Client: The target is high molecular weight rubredoxin from Actinomycetes.

Target sequence: MCGHQDAFDDMVDAIDYPMFVVTVASSGRRAGCLVGFASQTSIDPQRFLIGISKRNHTHDIALDADHLAVHLLPKDRLDLAKLFGGHSGYEVDKFTRCEWSEGPHGLPILDGAAFWFAGEILRRIDTGDHDGFLLEPVDGGTRTGSEDPKAWITFSDVHDLEPGRDA

Starting minibinder: HDYREIFARELEDFLRDVADSPQLAERARRKYRKVIDALDRDGPDSPAFEEAADRFIRFLGRVRFHYNNGADSQ

Backbone model:
């Protein structure tokens, strides 16, 4: 009855994947979260699909937005991953706890990101407990002075923090 | 230490986090049973137990992270 569910769980638990910080601004509000359900889905045209949990405050703001910013973090910025992916029950204005600047379309752009892009939201797709946001890249950048980050934040980095969410 | 108590507590915490999903609860309970079966059959120092325990903890962590993602995001 449930062998295929276990096989699927075993497969997805065995893989590792990049984590991204997504930021959004709409109607005078900012939010951001750490997500892992994300991938390029087309080369021409360029498309990126990112899942945001329906339980996530960022999701609610993203429903009213036209753009999202997607950030790839170098491995030495686990502090940013912890900030945006935190397990605390308290709401914290994360943007008072990191360096960021206003980017295209009013999007918060994190100074600590190795790469970022601003994506226009072309489509919202109900995928279950997440909504998928299909993005067209319309702007982007690379961190000045990031000469040789060897690796990026992956799920295994945040999984290793899991009990109590501390490194 | 008492592995039964440890894994039972991990399961109970997880079940609270997914209280609105009977399907996630059943998947977690099924994996818990595999851990306890391996503990009883093969013992706490066995590779089979260590593998089952690792799969259980990974499953719980991945689901809790993505399912409850954003309780703190702002």
């Amino acid at each position: 009855m449930c062998g295929h569910q276990d096989a699927f769980d075993d497969m997805v638990d065995a893989i590792d994947y990049p984590m991204f910080v997504v930021t959004v601004a709409s109607s005078g509000r900012r939010a951001g979260c750490l997500v892992g359900f994300a991938s390029q889905t087309s080369i021409d045209p360029q498309r990126f699909l990112i899942g945001i949990s329906k339980r996530n405050h960022t999701h609610d703001i993203a429903l009213d937005a036209d753009h999202l910013a997607v950030h790839l973090l170098p491995k030495d910025r686990l502090d940013l991953a912890k900030l945006f992916g935190g397990h605390s029950g308290y709401e914290v204005d994360k943007f008072t706890r990191c360096e960021w600047s206003e980017g295209p379309h009013g999007l918060p752009i994190l100074d600590g990101a190795a790469f970022w892009f601003a994506g226009e939201i072309l489509r919202r797709i109900d995928t279950g407990d997440h909504d998928g946001f299909l993005l067209e890249p319309v702007d982007g950048g690379t961190r000045t002075g990031s000469e040789d980050p060897k690796a990026w934040i992956t799920f295994s980095d945040v999984h290793d923090l899991e009990p109590g969410r501390d490194a | 230490h008492d592995y039964r108590e440890i894994f039972a507590r991990e399961l109970e915490d997880f079940l609270r986090d997914v209280a609105d999903s009977p399907q996630l609860a059943e998947r977690a309970r099924r994996k818990y049973r595999k851990v306890i079966d391996a503990l009883d059959r093969d013992g706490p120092d066995s590779p089979a137990f260590e593998e089952a325990a690792d799969r259980f903890i990974r499953f719980l962590g991945r689901v809790r992270f993505h399912y409850n993602n954003g309780a703190d995001s702002q």

Consultant: Every structure and change in binding here is a prediction, not a measurement.

Client: My colleague thinks the binder does worse with I to N at position 57, F to N at position 59 and D to H at position 72. Is that true?

Consultant: No, predicted binding is comparable, and the parent sequence stays. N59 adds hydrogen bonds to target D9 and D13, while H72 loses the packing against target S88. Position 57 has no stable contact either way. The pose shifts, and gains may offset losses.

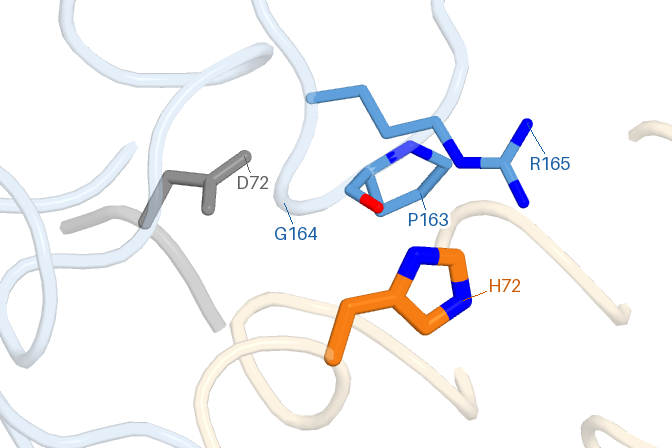
D to H at position 72 near target P163, G164 and R165, with the old side chain overlaid in gray, the new in orange and the target in blue. Dashes in these pictures mark polar contacts in a single prediction; the discussion ignores those that don't recur across predictions.

Client: Do G to A at position 61 and N to V at position 68 weaken the interaction?

Consultant: No, the predicted interaction tightens, and this becomes the parent sequence. G61 only grazes target E162, whereas A61 rests against target H159 and may also steady the helix. V68 gives up a hydrogen bond to target R55. Neither mutation can be credited alone.

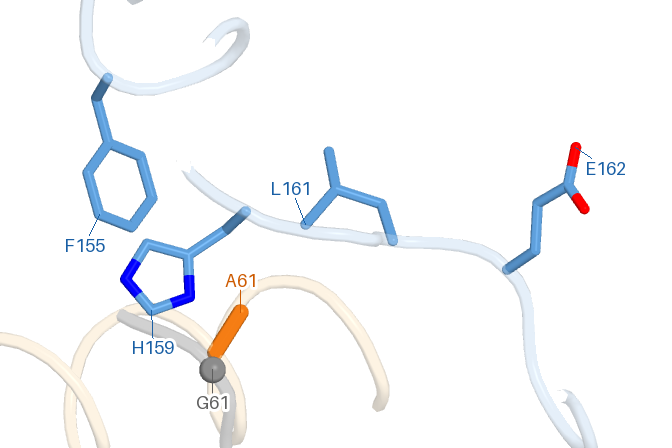
G to A at position 61, with target F155, H159, L161 and E162.

Client: If built, would a mutant with I to E at position 6 beat the parent sequence?

Consultant: Probably not; they are predicted to be even, so I6 stays. Neither side chain makes a lasting target contact from this spot in the first helix.

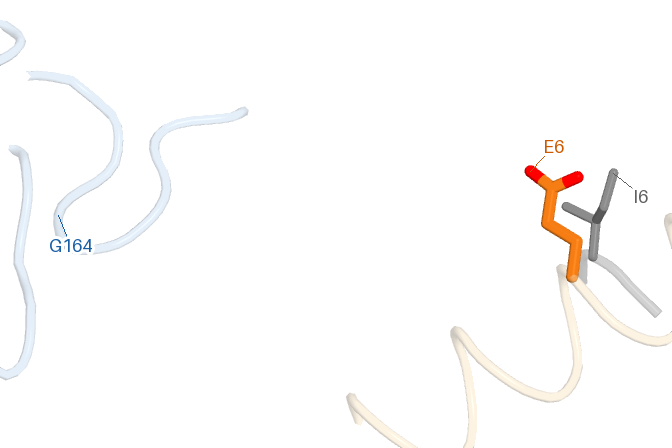
I to E at position 6, with target G164.

Client: How would D to N at position 20, I to V at position 57 and F to E at position 59 change engagement?

Consultant: They greatly weaken predicted engagement. E59 puts a negative charge beside target D10 and D13, which probably repel it, and N20 loses a salt bridge to target R55. Position 57 still has no stable contact.

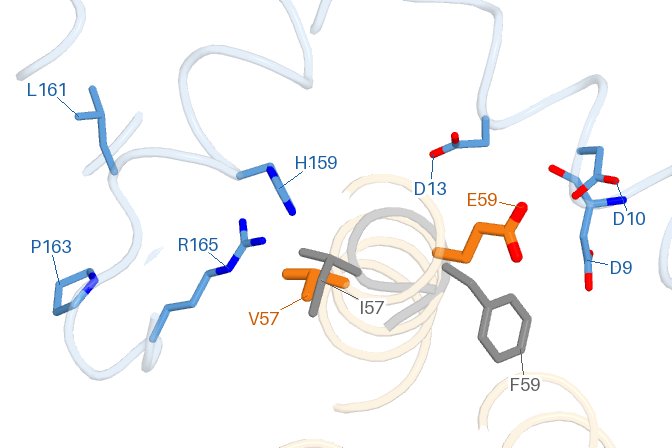
F to E at position 59 and I to V at position 57, with target D9, D10, D13 and L161.

Client: Is my colleague right that F to K at position 59 binds more poorly?

Consultant: Yes, it is predicted to bind far more poorly. Lysine gains a salt bridge to target D10, but the ring's contact with target D9 goes, as do two salt bridges elsewhere. Complementary charge apparently cannot replace that packing.

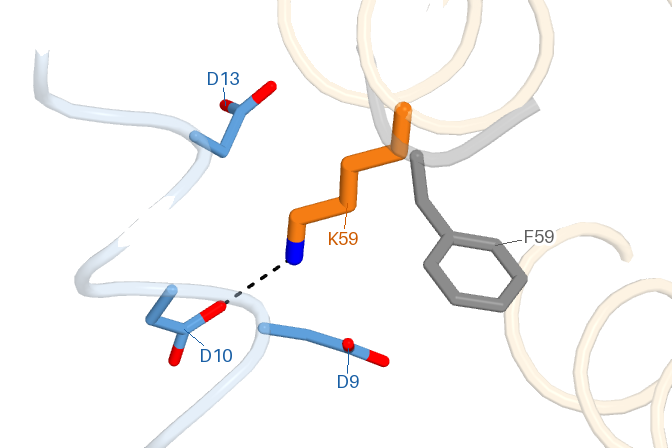
F to K at position 59, with target D9, D10 and D13.

Client: Do R to L at position 55, A to Q at position 71 and S to G at position 73 loosen the interaction?

Consultant: No, the modelled interaction tightens, and all three carry forward. L55 trades a salt bridge with target D10 for packing across D10 and D13. Where A71 leans on target R55, Q71 hydrogen bonds to target H130 and the backbone of L34 and S53. G73 adds a backbone hydrogen bond with target G85. Together they may anchor both the third helix and the tail.

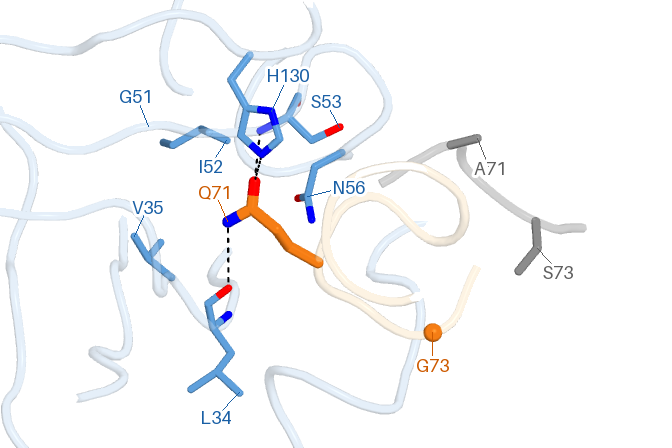
A to Q at position 71 and S to G at position 73, old binder overlaid, with target L34, I52, S53 and H130.

Client: Would V to Y at position 68 outdo this parent sequence?

Consultant: Probably not; it is predicted to fall far short. Tyrosine lies against target R55, replacing a backbone hydrogen bond to it. The pose shifts and binder Q71 loses target L34 and I52, suggesting that the bulky ring displaces the tail.

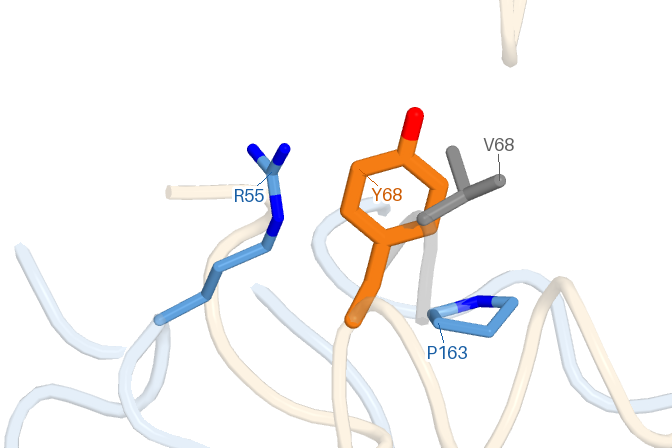
V to Y at position 68, with target R55 and P163.

Client: What would F to N at position 65 and H to L at position 66 do to engagement?

Consultant: Predicted engagement weakens sharply. F65 sits against target M19, L34 and F155, while H66 hydrogen bonds to target Y17 and touches G36 and F37. The mutant cannot be placed reliably, so its contacts are unknown, but this largely hydrophobic patch probably needs one or both rings.

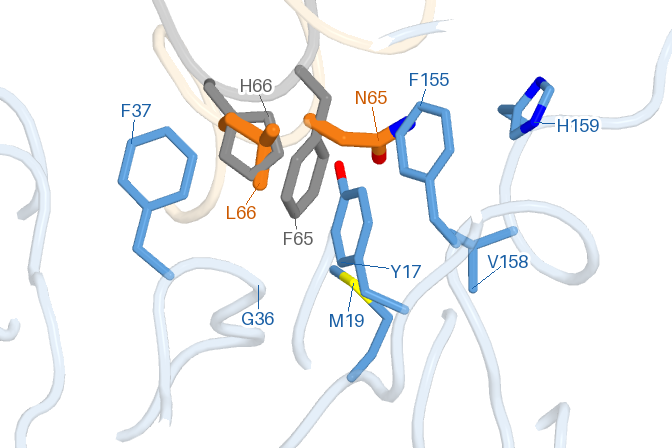
F to N at position 65 and H to L at position 66, with target Y17, M19, F37 and F155.

Client: My colleague expects poorer binding from I to E at position 6, A to E at position 48 and E to L at position 51. Do you agree?

Consultant: Yes, computed binding is much poorer. I6 now rests on target G164, whereas E6 only brushes target R165. Positions 48 and 51 have no stable target contact before or after, so the contacts hardly explain so large a drop.

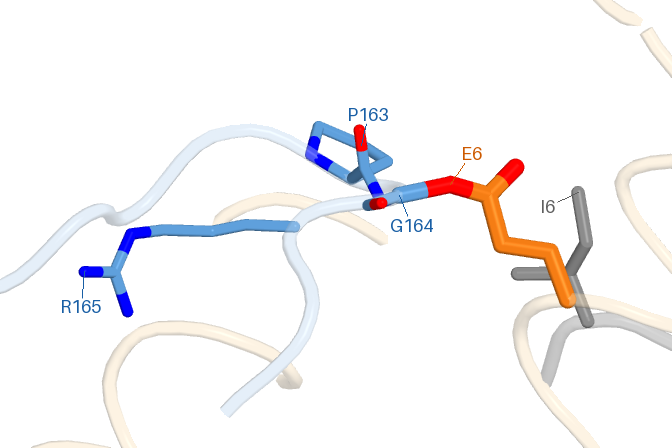
I to E at position 6, with target P163, G164 and R165.

Client: Does R to L at position 62 weaken the interaction?

Consultant: Yes, it is predicted to. Leucine still touches target V12 but loses the salt bridges to D9 and D13, so positive charge appears to matter here.

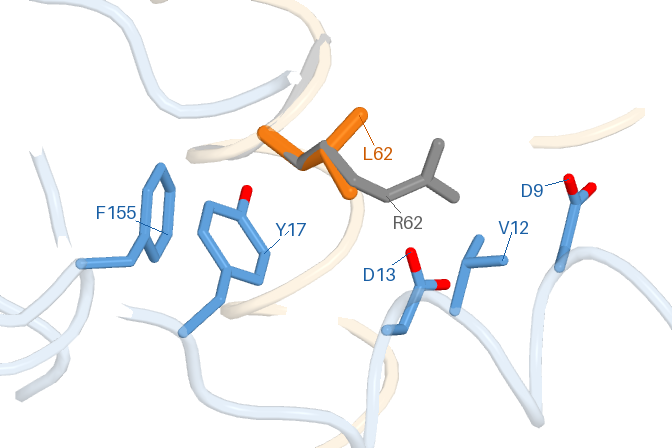
R to L at position 62, with target D9, V12 and D13.

Client: Would F to N at position 59 alone beat the parent sequence?

Consultant: Probably not; its predicted binding falls short. Asparagine hydrogen bonds to target D13 but leaves D9, again suggesting that the ring's packing is useful. The earlier tie involved companion mutations and a different parent sequence.

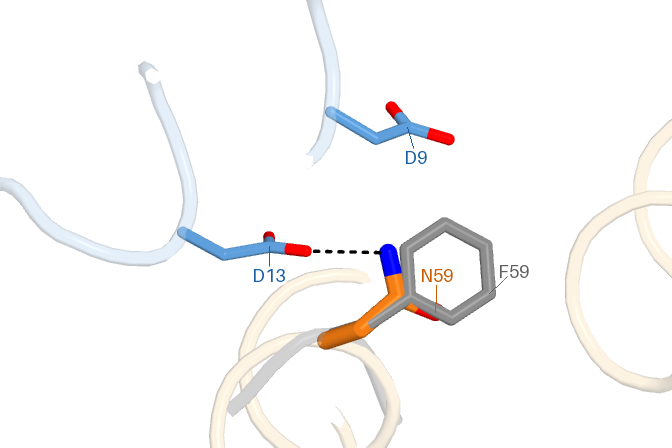
F to N at position 59, with target D9 and D13.

Client: How would K to S at position 34 and L to V at position 55 affect engagement?

Consultant: They weaken modelled engagement. Serine loses the salt bridge to target D6, and valine scarcely reaches target D10, where leucine covers D10 and D13. Either loss could be responsible.

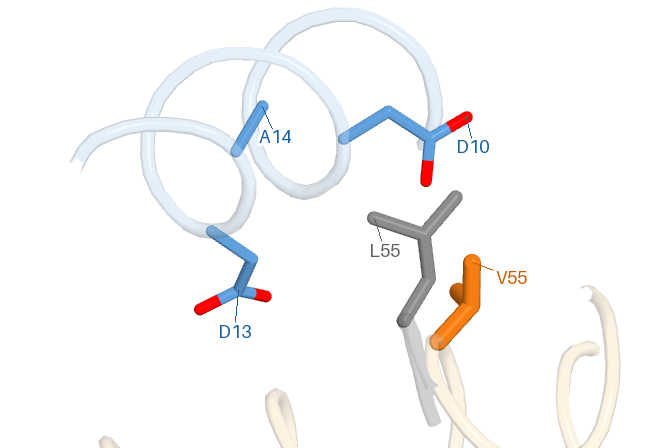
L to V at position 55, with target D10, D13 and A14.

Client: My colleague suspects that N to Q at position 69 hurts binding. What is your opinion?

Consultant: It is predicted to bind more strongly, and becomes the parent sequence. Neither residue holds a target contact, so the cause is unclear. Glutamine generally suits helices better, and nearby binder D72 gains packing against target G85, so the effect may be indirect.

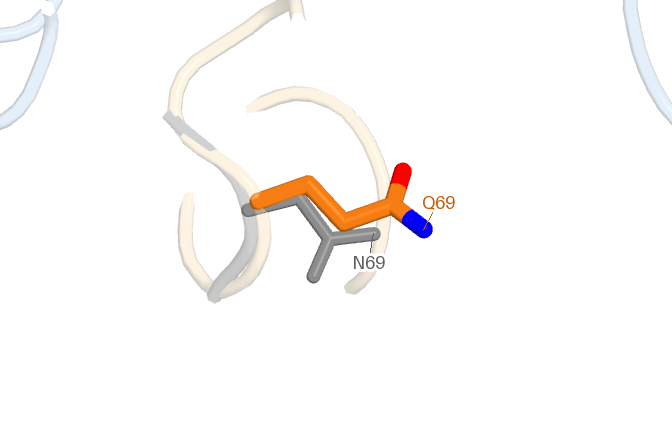
N to Q at position 69, with no target residue close enough to draw.

Client: Do A to L at position 53 and D to A at position 54 weaken the interaction?

Consultant: Yes, the computed interaction weakens. Neither position has a lasting target contact before or after. Binder R58 moves from target L161 toward I15, D16 and S156, but that does not clearly explain the loss.

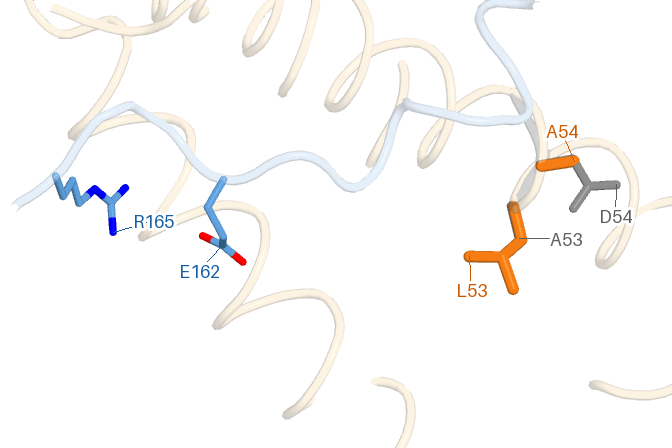
A to L at position 53 and D to A at position 54, with target E162 and R165.

Client: If built, would a mutant with I to E at position 6 and Q to A at position 71 come out ahead?

Consultant: Probably not; it is expected to bind less well. Alanine replaces glutamine's hydrogen bonds to target L34, S53 and H130 with a backbone bond to target N56. I6 only skims target G164 here, so position 71 is the likelier cause, though it is not isolated.

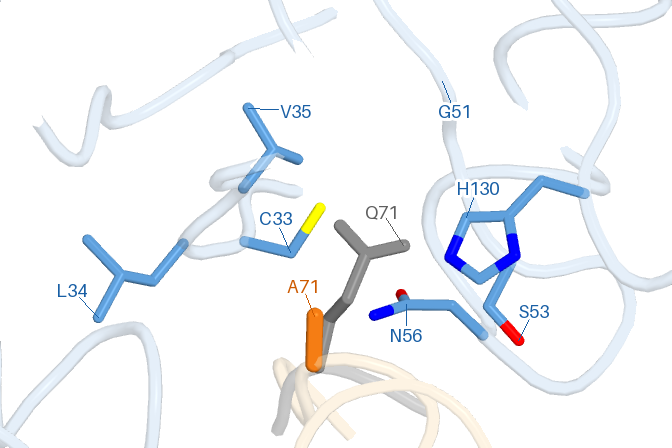
Q to A at position 71, with target L34, S53, N56 and H130.

Client: How would Q to F at position 71 and Q to Y at position 74 alter engagement?

Consultant: They weaken it greatly in the prediction, and the pose shifts. Phenylalanine cannot make glutamine's side-chain hydrogen bonds and merely grazes target R55, while Y74 loses the faint contacts of Q74. Aromatic bulk seems a poor substitute for that polar fit.

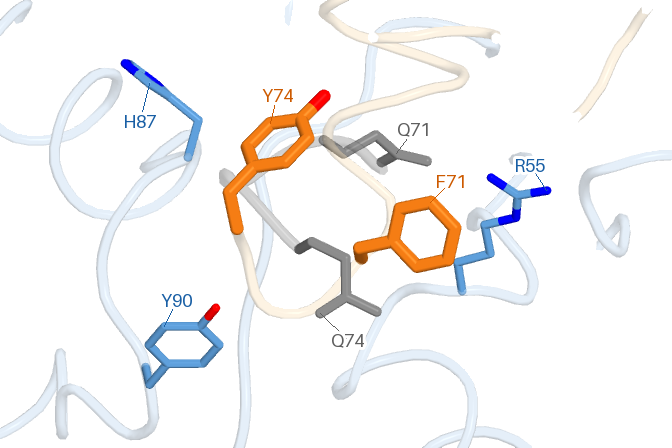
Q to F at position 71 and Q to Y at position 74, old binder overlaid, with target R55, H87 and Y90.

Client: Is binding poorer, as my colleague believes, with D to Y at position 54 and I to D at position 57?

Consultant: Yes, predicted binding is far poorer. I57 now nestles against target L161 and P163, a nonpolar surface unlikely to welcome aspartate. That contact disappears, Y54 hardly reaches target A14, and the binder shifts.

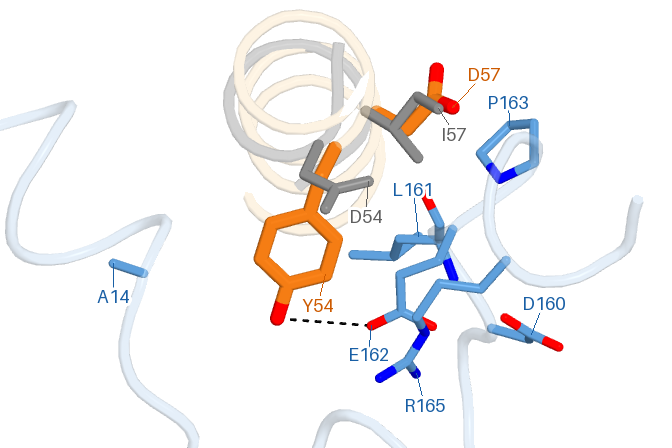
D to Y at position 54 and I to D at position 57, with target A14, L161 and P163.

Client: Do A to L at position 61 and D to Q at position 72 weaken the interaction?

Consultant: Yes, the predicted interaction weakens. Leucine extends alanine's contact with target F155 to H159 and L161. However, Q72 loses aspartate's salt bridge to target K94 and hydrogen bonds with N56, H87 and S88, which may outweigh the added packing.

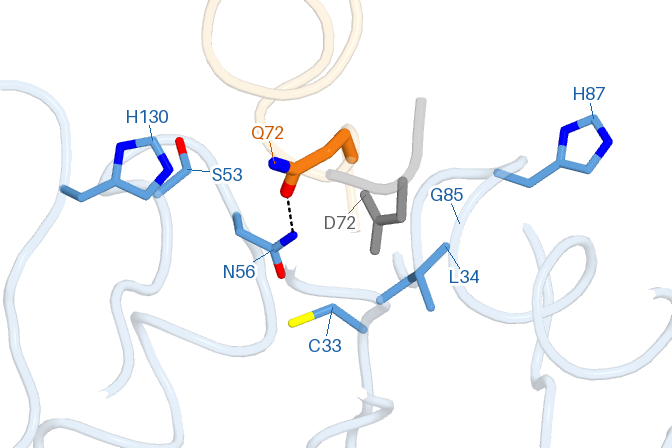
D to Q at position 72, with target N56, G85 and H87.

Client: Which design is best overall?

Consultant: The mutant carrying L55, A61, V68, Q69, Q71 and G73. It is predicted to bind far better than the starting design, and its interface is modelled with confidence.

Its sequence: HDYREIFARELEDFLRDVADSPQLAERARRKYRKVIDALDRDGPDSPAFEEAADLFIRFLARVRFHYVQGQDGQ

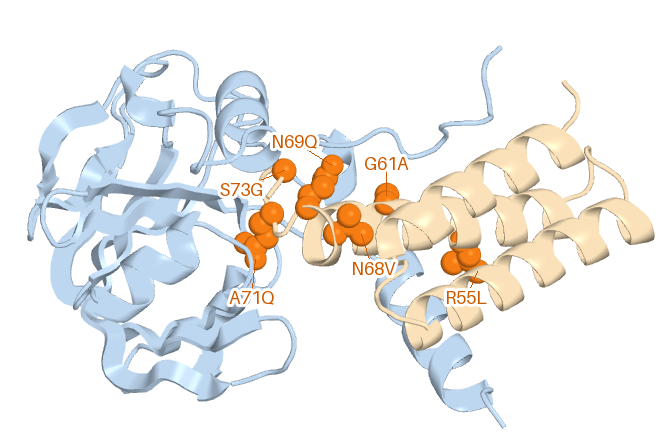
The final complex, with the target pale blue, the binder pale orange and mutated side chains as orange spheres.

Client: What does this target want from a binder?

Consultant: The predictions favor positive side chains at binder positions 27, 30, 31, 34 and 62, facing target D6, D9, D10 and D13, though only R62 is tested alone. Beside those same acids, they favor nonpolar packing from binder L55 and F59.

They also favor the rings of binder F65 and H66 against the patch around target Y17, M19 and F37, and nonpolar I57 and A61 against target L161, P163 and F155. In the tail, the preference is polar: Q71 bonding to target L34, S53 and H130, and D72 pairing with target K94. Much of this rests on grouped mutations.

The predictions argue against charged or small polar residues at binder position 59, aspartate at 57, tyrosine at 68, and losing the charge at 62 or the hydrogen bonds at 71 and 72.